Mutating a minibinder against a ChsH2 zinc ribbon protein

The target is the ChsH2 rubredoxin-like zinc ribbon domain-containing protein from Actinomycetes.

Target sequence: MTTPAIPDARVIGGEWIHRDGDHATLTITKCHNCGSTWFPPRDVCSSCASADTEETTTADHGIAYASTVVRIGPAAFRPPYVLAYVDISDVRVLAHVDALEALPPGTPVTLRVGPIGADENGEFSSYLVAETAGGAR

Starting binder sequence: GVELTPEELARVRREFEDAFDQHFHLYAEAMGGLSEEEVEELRRKYKRDNGPDFEDLYYAMLRRALEEKRRRQ

Backbone model:
């Protein structure tokens, strides 16, 4: 069974996002010269300028490193909203959080695709994280 | 107590700038159709207008770096 594309939903950054059921993974770049990893993907290492890079995929889960509530931000993201800088595989990814308050450091999270905002053209989605159900309580 | 070295502070700053750039990049993608000049102008405005809440993220990252260093000692 395969999950079909969702043609009606706007998914921002969709070329970097791989869906697997209710979860998602992200495309990242790894540098073979210095070992740095990056998100979003780049053709040239931002650390050492090498073009000797490859694309690979993250896990679908991570650990919150730091989090905040954005109260004054782009109207399209509908402040207030929660962001977390999350350790996923070998990268740190800043993601919207499906929550009302900042995540404590160390909170396990699952990477998903879901709504992050809206504009005059309607609602749009992208990668976001939610607290892993078994880890919170 | 424990303090971060200038090199450690610079690393936290770079990580914070990466976080800010990731969030801004996502916003710019949502807006669509912008030239590189328009993106750069939007970045400056975005950083000026929305910086305070991202400053809280930066301080949260500093606290995490200090806690990690403390545990290593």
């Amino acid at each position: 069974m395969t999950t079909p594309a969702i043609p009606d939903a706007r998914v921002i950054g969709g070329e970097w996002i791989h869906r697997d059921g209710d979860h998602a993974t992200l495309t990242i770049t790894k540098c073979h010269n210095c070992g740095s990893t990056w998100f979003p993907p780049r053709d040239v290492c931002s650390s050492c300028a090498s073009a000797d890079t490859e694309e690979t995929t993250t896990a679908d889960h991570g650990i919150a490193y730091a989090s905040t509530v954005v109260r004054i931000g782009p109207a399209a993201f509908r402040p207030p909203y929660v962001l977390a800088y999350v350790d996923i595989s070998d990268v740190r990814v800043l993601a919207h959080v499906d929550a009302l308050e900042a995540l404590p450091p160390g909170t396990p999270v699952t990477l998903r695709v879901g709504p992050i905002g809206a504009d005059e053209n309607g609602e749009f989605s992208s990668y976001l994280v939610a607290e892993t159900a078994g880890g919170a309580r | 107590g424990v303090e971060l070295t200038p090199e450690e502070l610079a690393r936290v700053r770079r990580e914070f700038e990466d976080a800010f750039d990731q969030h801004f990049h996502l916003y710019a993608e949502a807006m669509g159709g912008l030239s590189e000049e328009e993106v750069e102008e939007l970045r400056r405005k975005y950083k000026r207008d929305n910086g305070p809440d991202f400053e809280d993220l930066y301080y949260a990252m500093l606290r995490r770096a200090l806690e990690e260093k403390r545990r290593r000692q």

All structures and binding outcomes here are model predictions, not experimental measurements.

Q: Binder Glu15, in helix 1, forms a salt bridge with target Arg92 and a backbone hydrogen bond to target Tyr85. Ala60, in helix 2, grazes target Ala66 and Ser67. Is E15Q+A60L predicted to harm binding?

A: Yes, severely. Gln15 trades the salt bridge for a hydrogen bond, Leu60 adds little contact, and binder Gln22 loses its packing against target Val93 and Leu94. Either mutation could be responsible.

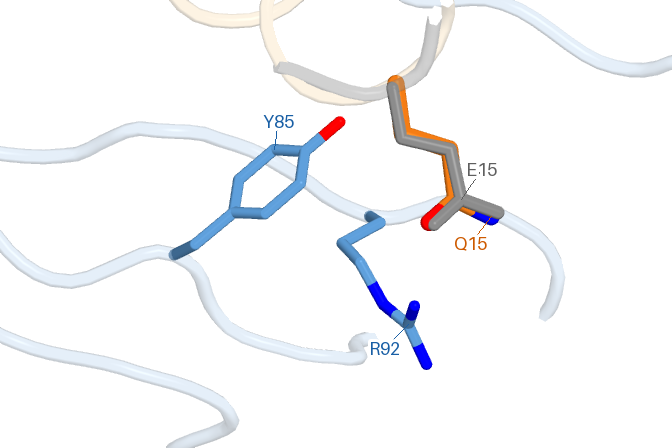
E15Q beside target Tyr85 and Arg92, with the old side chain gray, the new one orange and target residues blue. Here and below, any dashes link polar atoms that lie close in one sampled model; some don't hold up in repeat predictions, and the text doesn't count them.

Q: Binder Arg64, in helix 2, hydrogen-bonds to the backbone of target Ala64 and Tyr65 and rests against Pro105. Would E15S+R64D, which also replaces the salt-bridging glutamate, be expected to bind less well than the starting design?

A: Yes, far less well. Ser15 only brushes target Tyr85, and Asp64 touches Tyr65 without the hydrogen bonds. Both side chains may be too short to reach the former partners.

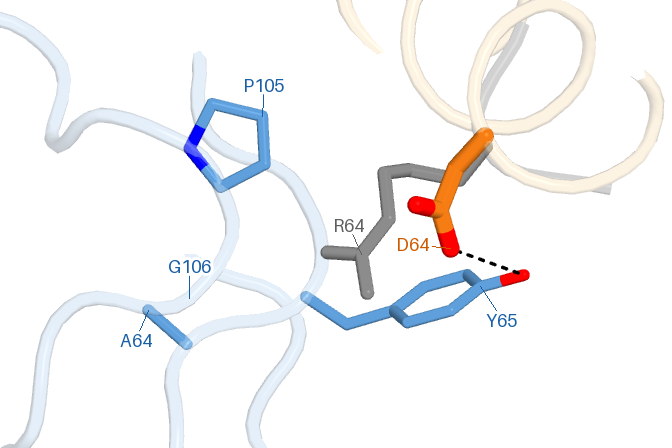
R64D with target Ala64, Tyr65 and Pro105.

Q: Binder Tyr46, in helix 2, lies against target Pro74. Might Y46L be expected to bind more poorly?

A: No; it should bind better, and it becomes the working design. Leu46 keeps the proline contact, while binder Asp53 gains one with target Val69. The smaller side chain may let the helix settle more snugly.

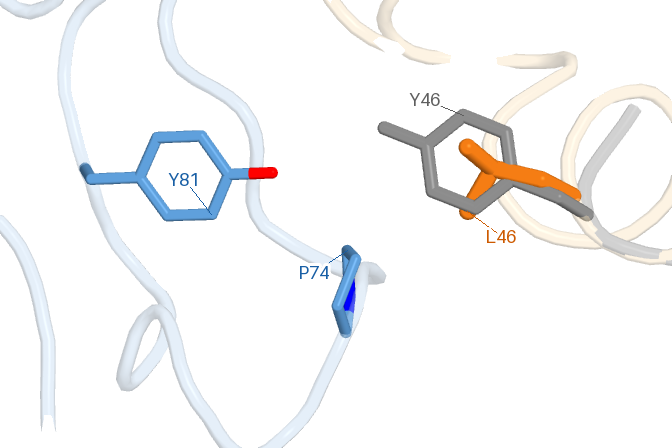
Y46L with target Pro74 and Tyr81.

Q: Binder His23, in helix 1, sits among target Phe77, Tyr81, Leu83 and Leu94, hydrogen-bonding to Tyr81. Binder Asn50, in helix 2, bonds to the target's Ile72 backbone. In which direction, if any, does H23N+N50Y move predicted binding?

A: Sharply downward, and the binder cannot be placed reliably. Losing the histidine ring or crowding the target loop with tyrosine could explain this.

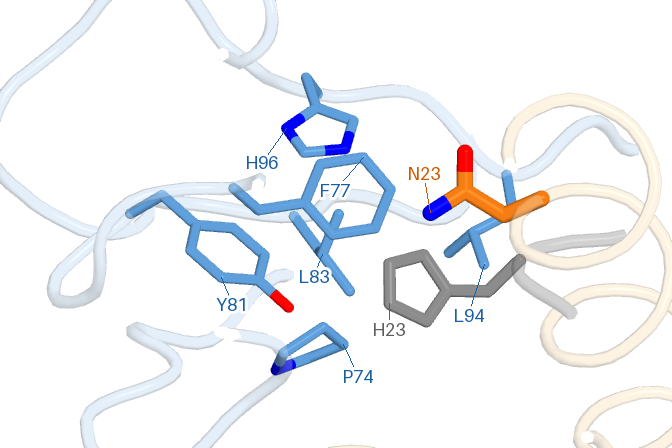
H23N with target Phe77, Tyr81, Leu83 and Leu94.

Q: Binder Ala19, in helix 1, nestles against target Tyr85 and Leu94. Is A19D predicted to bind more or less avidly than the working design?

A: Much less avidly, with no dependable bound structure. Burying a charge against these largely nonpolar side chains is probably costly.

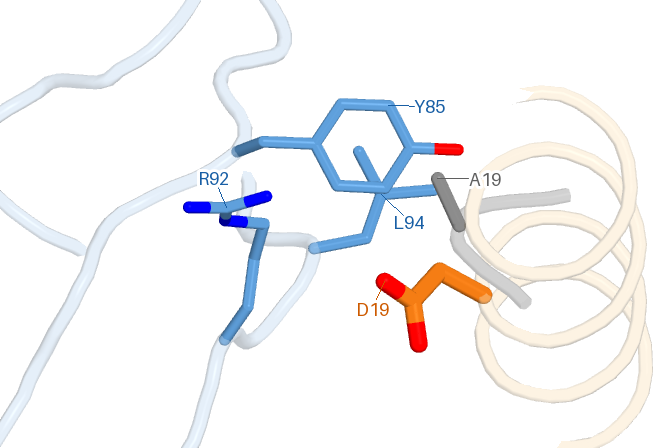
A19D with target Tyr85, Arg92 and Leu94.

Q: In helix 2, binder Asp49 skims target Ile72, and Met61 lies against target Tyr65 and Tyr85. Is D49I+M61K deleterious to modelled binding?

A: Yes, strongly, and no convincing complex emerges. Charged lysine may suit the tyrosine patch less than methionine does, though neither mutation is tested alone.

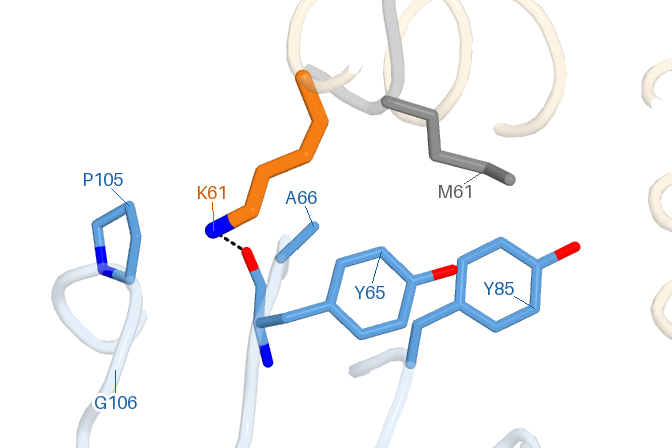
M61K with target Tyr65, Ala66 and Tyr85.

Q: Binder Glu15 still links to target Tyr85 and Arg92. Would E15L be predicted to bind less well than the working design?

A: Yes, less well. Leu15 leans on target Tyr85 but makes neither polar link, suggesting that this position needs a partner for Arg92.

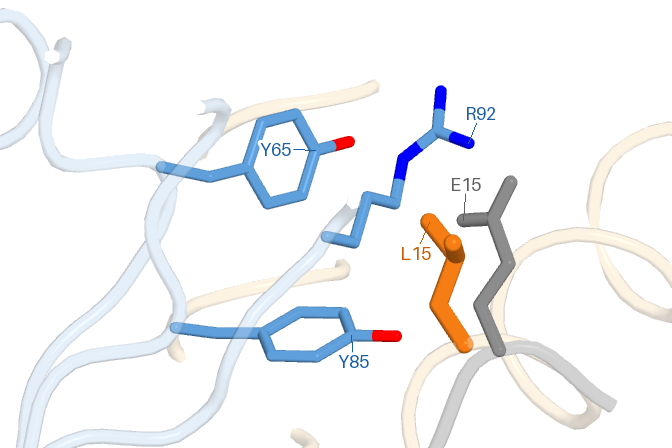
E15L with target Tyr65, Tyr85 and Arg92.

Q: E15V+L46W replaces the same glutamate along with binder Leu46, which touches target Pro74. Might poorer binding be expected?

A: Yes, much poorer. Val15 meets target Tyr85 but not Arg92. Trp46 still touches the proline, yet binder Asn50, Asp53 and Phe54 lose contacts. Its bulk may shift helix 2, compounding the missing salt bridge.

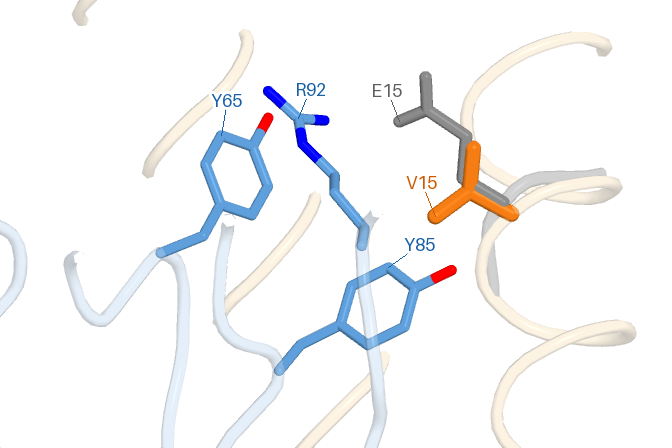
E15V with target Tyr65, Tyr85 and Arg92.

Q: Binder His23 hydrogen-bonds to target Tyr81 within a cluster of aromatic and leucine side chains. Which way, if at all, does H23F shift predicted binding?

A: There is no clear shift. Phe23 loses that bond but keeps the packing and adds target Pro74, while other contacts come and go. A flat ring seems able to serve without the hydrogen bond. The working design keeps His23.

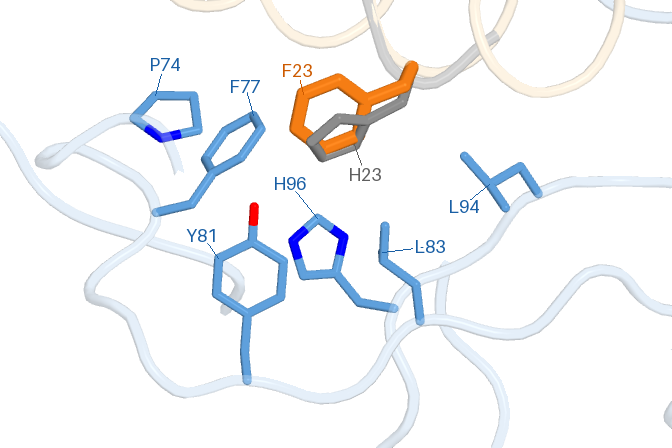
H23F with target Pro74, Phe77, Tyr81, Leu83 and Leu94.

Q: In helix 2, binder Asp53 runs along target Thr68 to Ile72, hydrogen-bonding through both backbone and side chain. Binder Glu68 hardly reaches target Tyr65. Should D53P+E68L be expected to bind more or less avidly?

A: Far less avidly. Leu68 settles against target Tyr65, but Pro53 holds no lasting contact. Proline cannot make aspartate's side-chain bonds and may distort the helix, although its effect is not isolated.

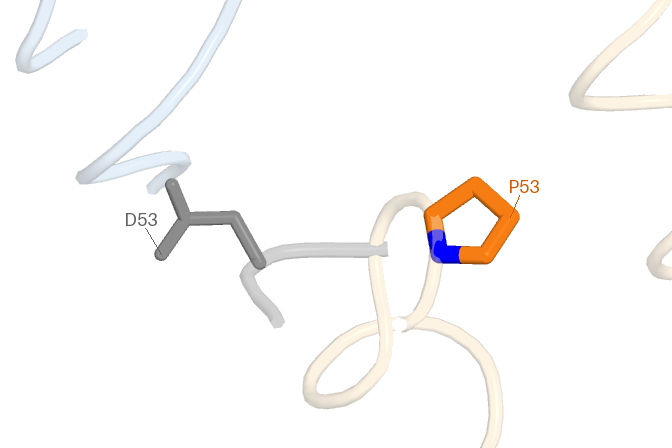
D53P, with the old binder superimposed on the new pose.

Q: The ring of binder His23 contacts target Phe77, Tyr81, Leu83 and Leu94. Is H23L predicted to be deleterious?

A: Yes. Leu23 reaches only the leucines, and new bonds from binder Tyr27 to target Tyr81 and His96 apparently do not compensate. Taken with H23F, this suggests that the site prefers an aromatic ring.

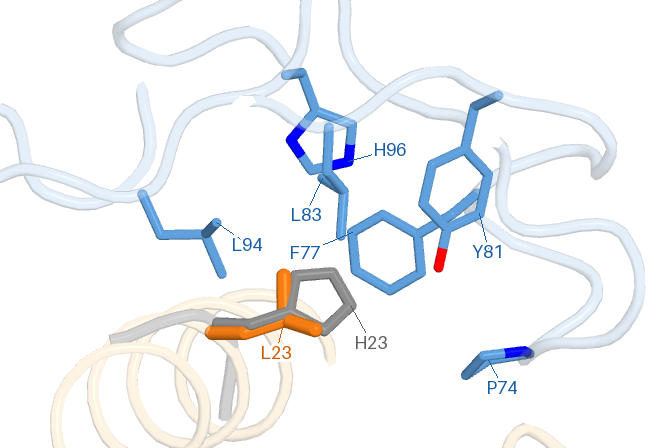
H23L with target Phe77, Tyr81, Leu83 and Leu94.

Q: Binder Glu15 pairs with target Arg92, and Asn50 bonds to the target's Ile72 backbone. Would E15Q+N50M be expected to bind less well than the working design?

A: No, it should bind better, and both mutations are carried forward. Gln15 hydrogen-bonds to target Arg92, while Met50 spreads over target Val70, Gly73 and Pro74. That nonpolar packing may outweigh the lost polar interactions. E15Q also appears in the poorly faring first trial, so its own contribution is uncertain.

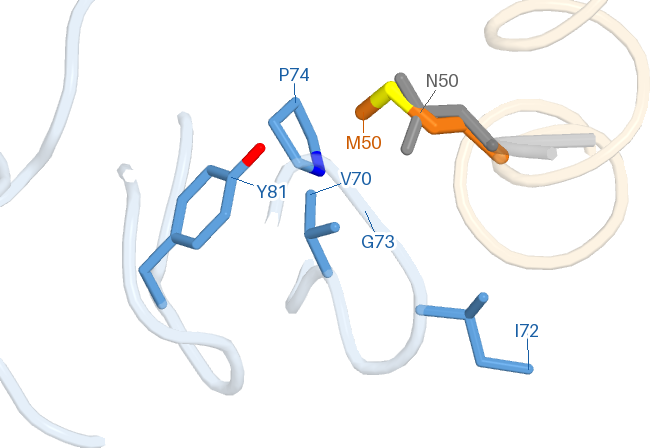
N50M with target Val70, Ile72, Gly73 and Pro74.

Q: Binder Ala19 rests on target Tyr85, and Asp56, in helix 2, grazes target Thr68 and Arg71. Might A19D+D56A be expected to bind more poorly?

A: Yes, far more poorly. Ala56 makes little contact. Asp19 hydrogen-bonds to target Tyr85, but binder Gln15 and Gln22 lose their bonds to target Arg92, and binder Asp18 loses its bond to Tyr85. Given the result for A19D alone, aspartate is the likelier cause.

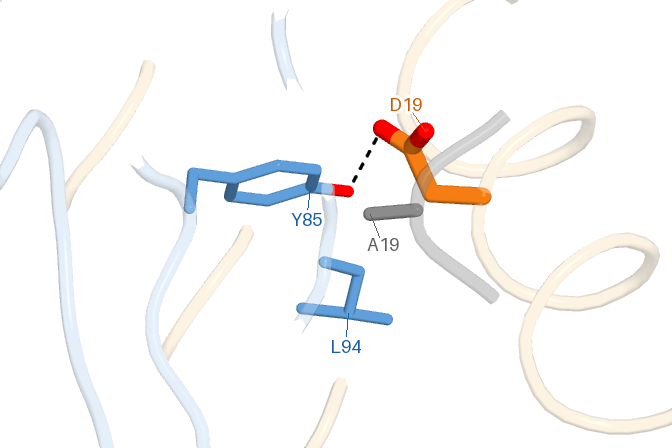
A19D with target Tyr85 and Leu94.

Q: Binder Gln22, in helix 1, hydrogen-bonds to the backbone of target Arg92 and Leu94. Leu57, in helix 2, covers target Ala66, Ser67 and Thr68. In which direction, if any, does Q22V+L57W change computed binding?

A: Steeply downward, leaving no trustworthy pose. Valine's side chain cannot hydrogen-bond, and tryptophan may be too large to lie against the strand. The trial does not separate these effects.

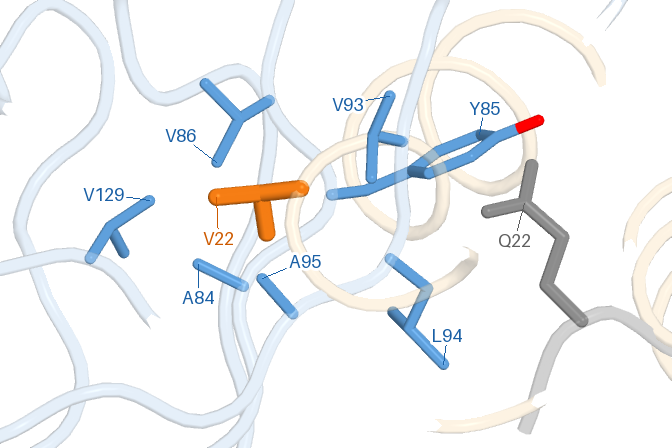
Q22V overlaid on the earlier design's pose, with target Tyr85, Val93 and Leu94.

Q: Binder Phe16, in helix 1, has no consistent target contact. Asp53 bonds to the backbone of target Arg71 and Ile72 and now also forms a salt bridge with Arg71. Is F16V+D53S predicted to bind more or less avidly?

A: More avidly, and both mutations join the working design. Ser53 gives up those links, keeps the backbone bond to target Thr68 and adds a bond to the backbone of Val69. A small polar residue may fit this strand better, though Val16, still without steady contact, could help indirectly.

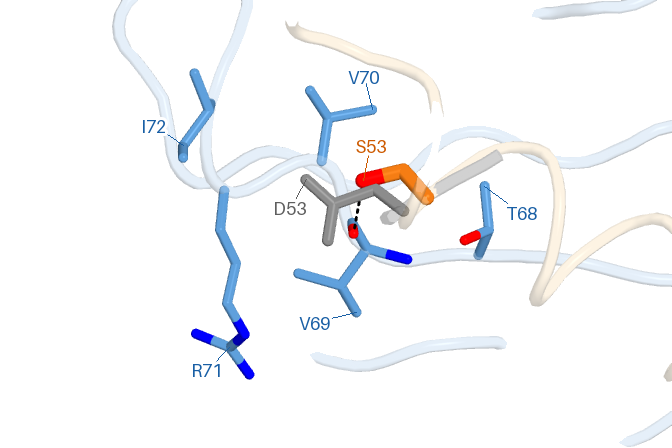
D53S with target Thr68 through Ile72.

Q: In helix 1, binder His25 touches target Trp16. Glu29 touches target Ile12, bonds to the Gly13 backbone and sits near the target's like-charged Glu15. Is H25F+E29L deleterious to predicted binding?

A: No, it is about neutral and is not kept. Phe25 contacts target Trp16 and Pro40, and Leu29 contacts target Ile12 and Trp16. Added packing and relief from repulsion may merely offset the lost hydrogen bond.

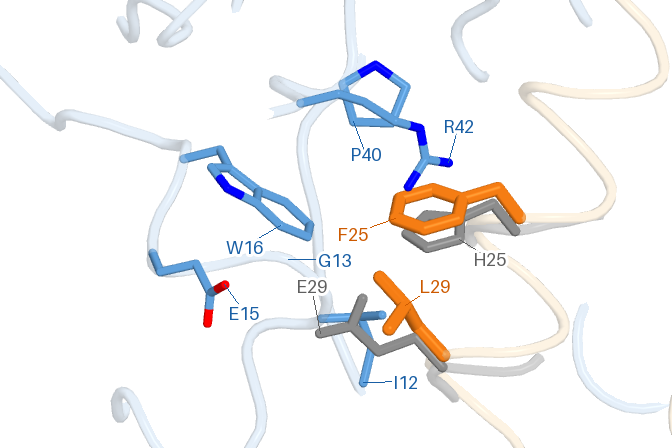
H25F+E29L with target Ile12, Gly13, Glu15, Trp16 and Pro40.

Q: Binder Glu29 lies by target Ile12 and Gly13, and Asp49 now rests on target Ile72. Would E29L+D49K be expected to bind less well than the working design?

A: No, about as well, so the working design stands. Leu29 again reaches target Trp16, and Lys49 bonds to the target's Gly73 backbone. Binder Ser53 and Leu57 lose contacts, perhaps cancelling the gains.

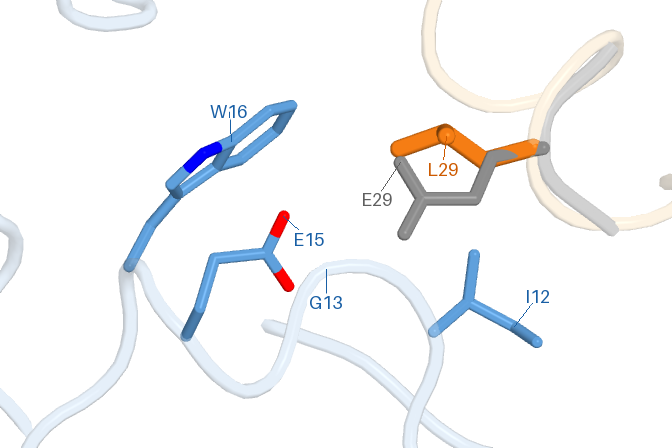
E29L with target Ile12, Gly13, Glu15 and Trp16.

Q: Binder Tyr27, in helix 1, presses against target Pro74 and Phe77. Might Y27F be expected to bind more poorly?

A: No; binding should be similar. Phe27 makes the same contacts, so the hydroxyl appears dispensable. The working design retains Tyr27.

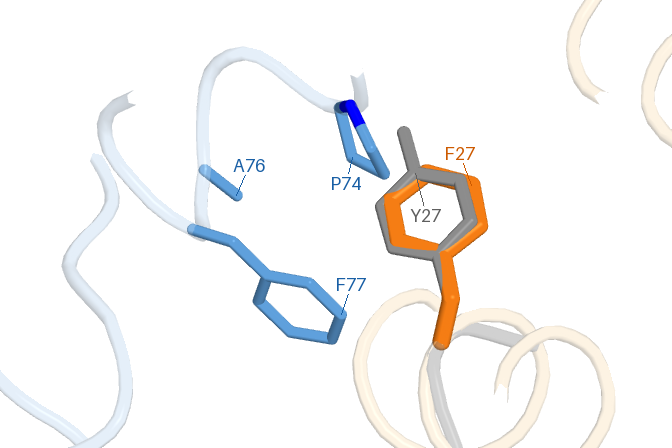
Y27F with target Pro74, Ala76 and Phe77.

The best design overall carries E15Q+F16V+Y46L+N50M+D53S. It is predicted to bind far better than the starting design, and its interface is modelled with confidence.

Final binder sequence: GVELTPEELARVRRQVEDAFDQHFHLYAEAMGGLSEEEVEELRRKLKRDMGPSFEDLYYAMLRRALEEKRRRQ

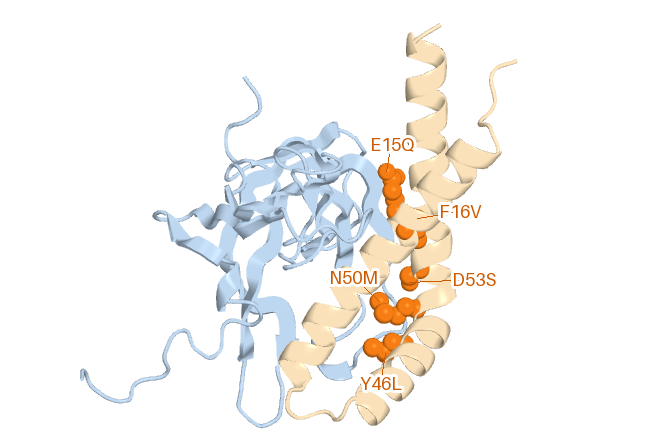
The final complex, with the target pale blue, the binder pale orange and side chains changed from the start as orange spheres.

On binder helix 1, the predictions favor a long polar residue at position 15 to reach target Arg92, a small nonpolar one at 19 against Tyr85 and Leu94, and an aromatic ring at 23 among Phe77, Tyr81, Leu83 and Leu94. Gln22 appears worth keeping for its bonds to the target backbone. Tyrosine and phenylalanine both serve at 27, while greater hydrophobicity at 25 and 29 brings no clear gain.

On helix 2, they favor leucine over tyrosine at 46, beside target Pro74. Less certainly, because the evidence comes from paired mutations, they support Met50 against the same loop, Ser53 along the neighboring strand, nonpolar Leu57 and Met61, and Arg64 bonded to the backbone of target Tyr65. They argue most directly against aspartate at 19 and leucine at 15 or 23, and suggest avoiding proline at 53, tryptophan at 46 or 57, and lysine at 61.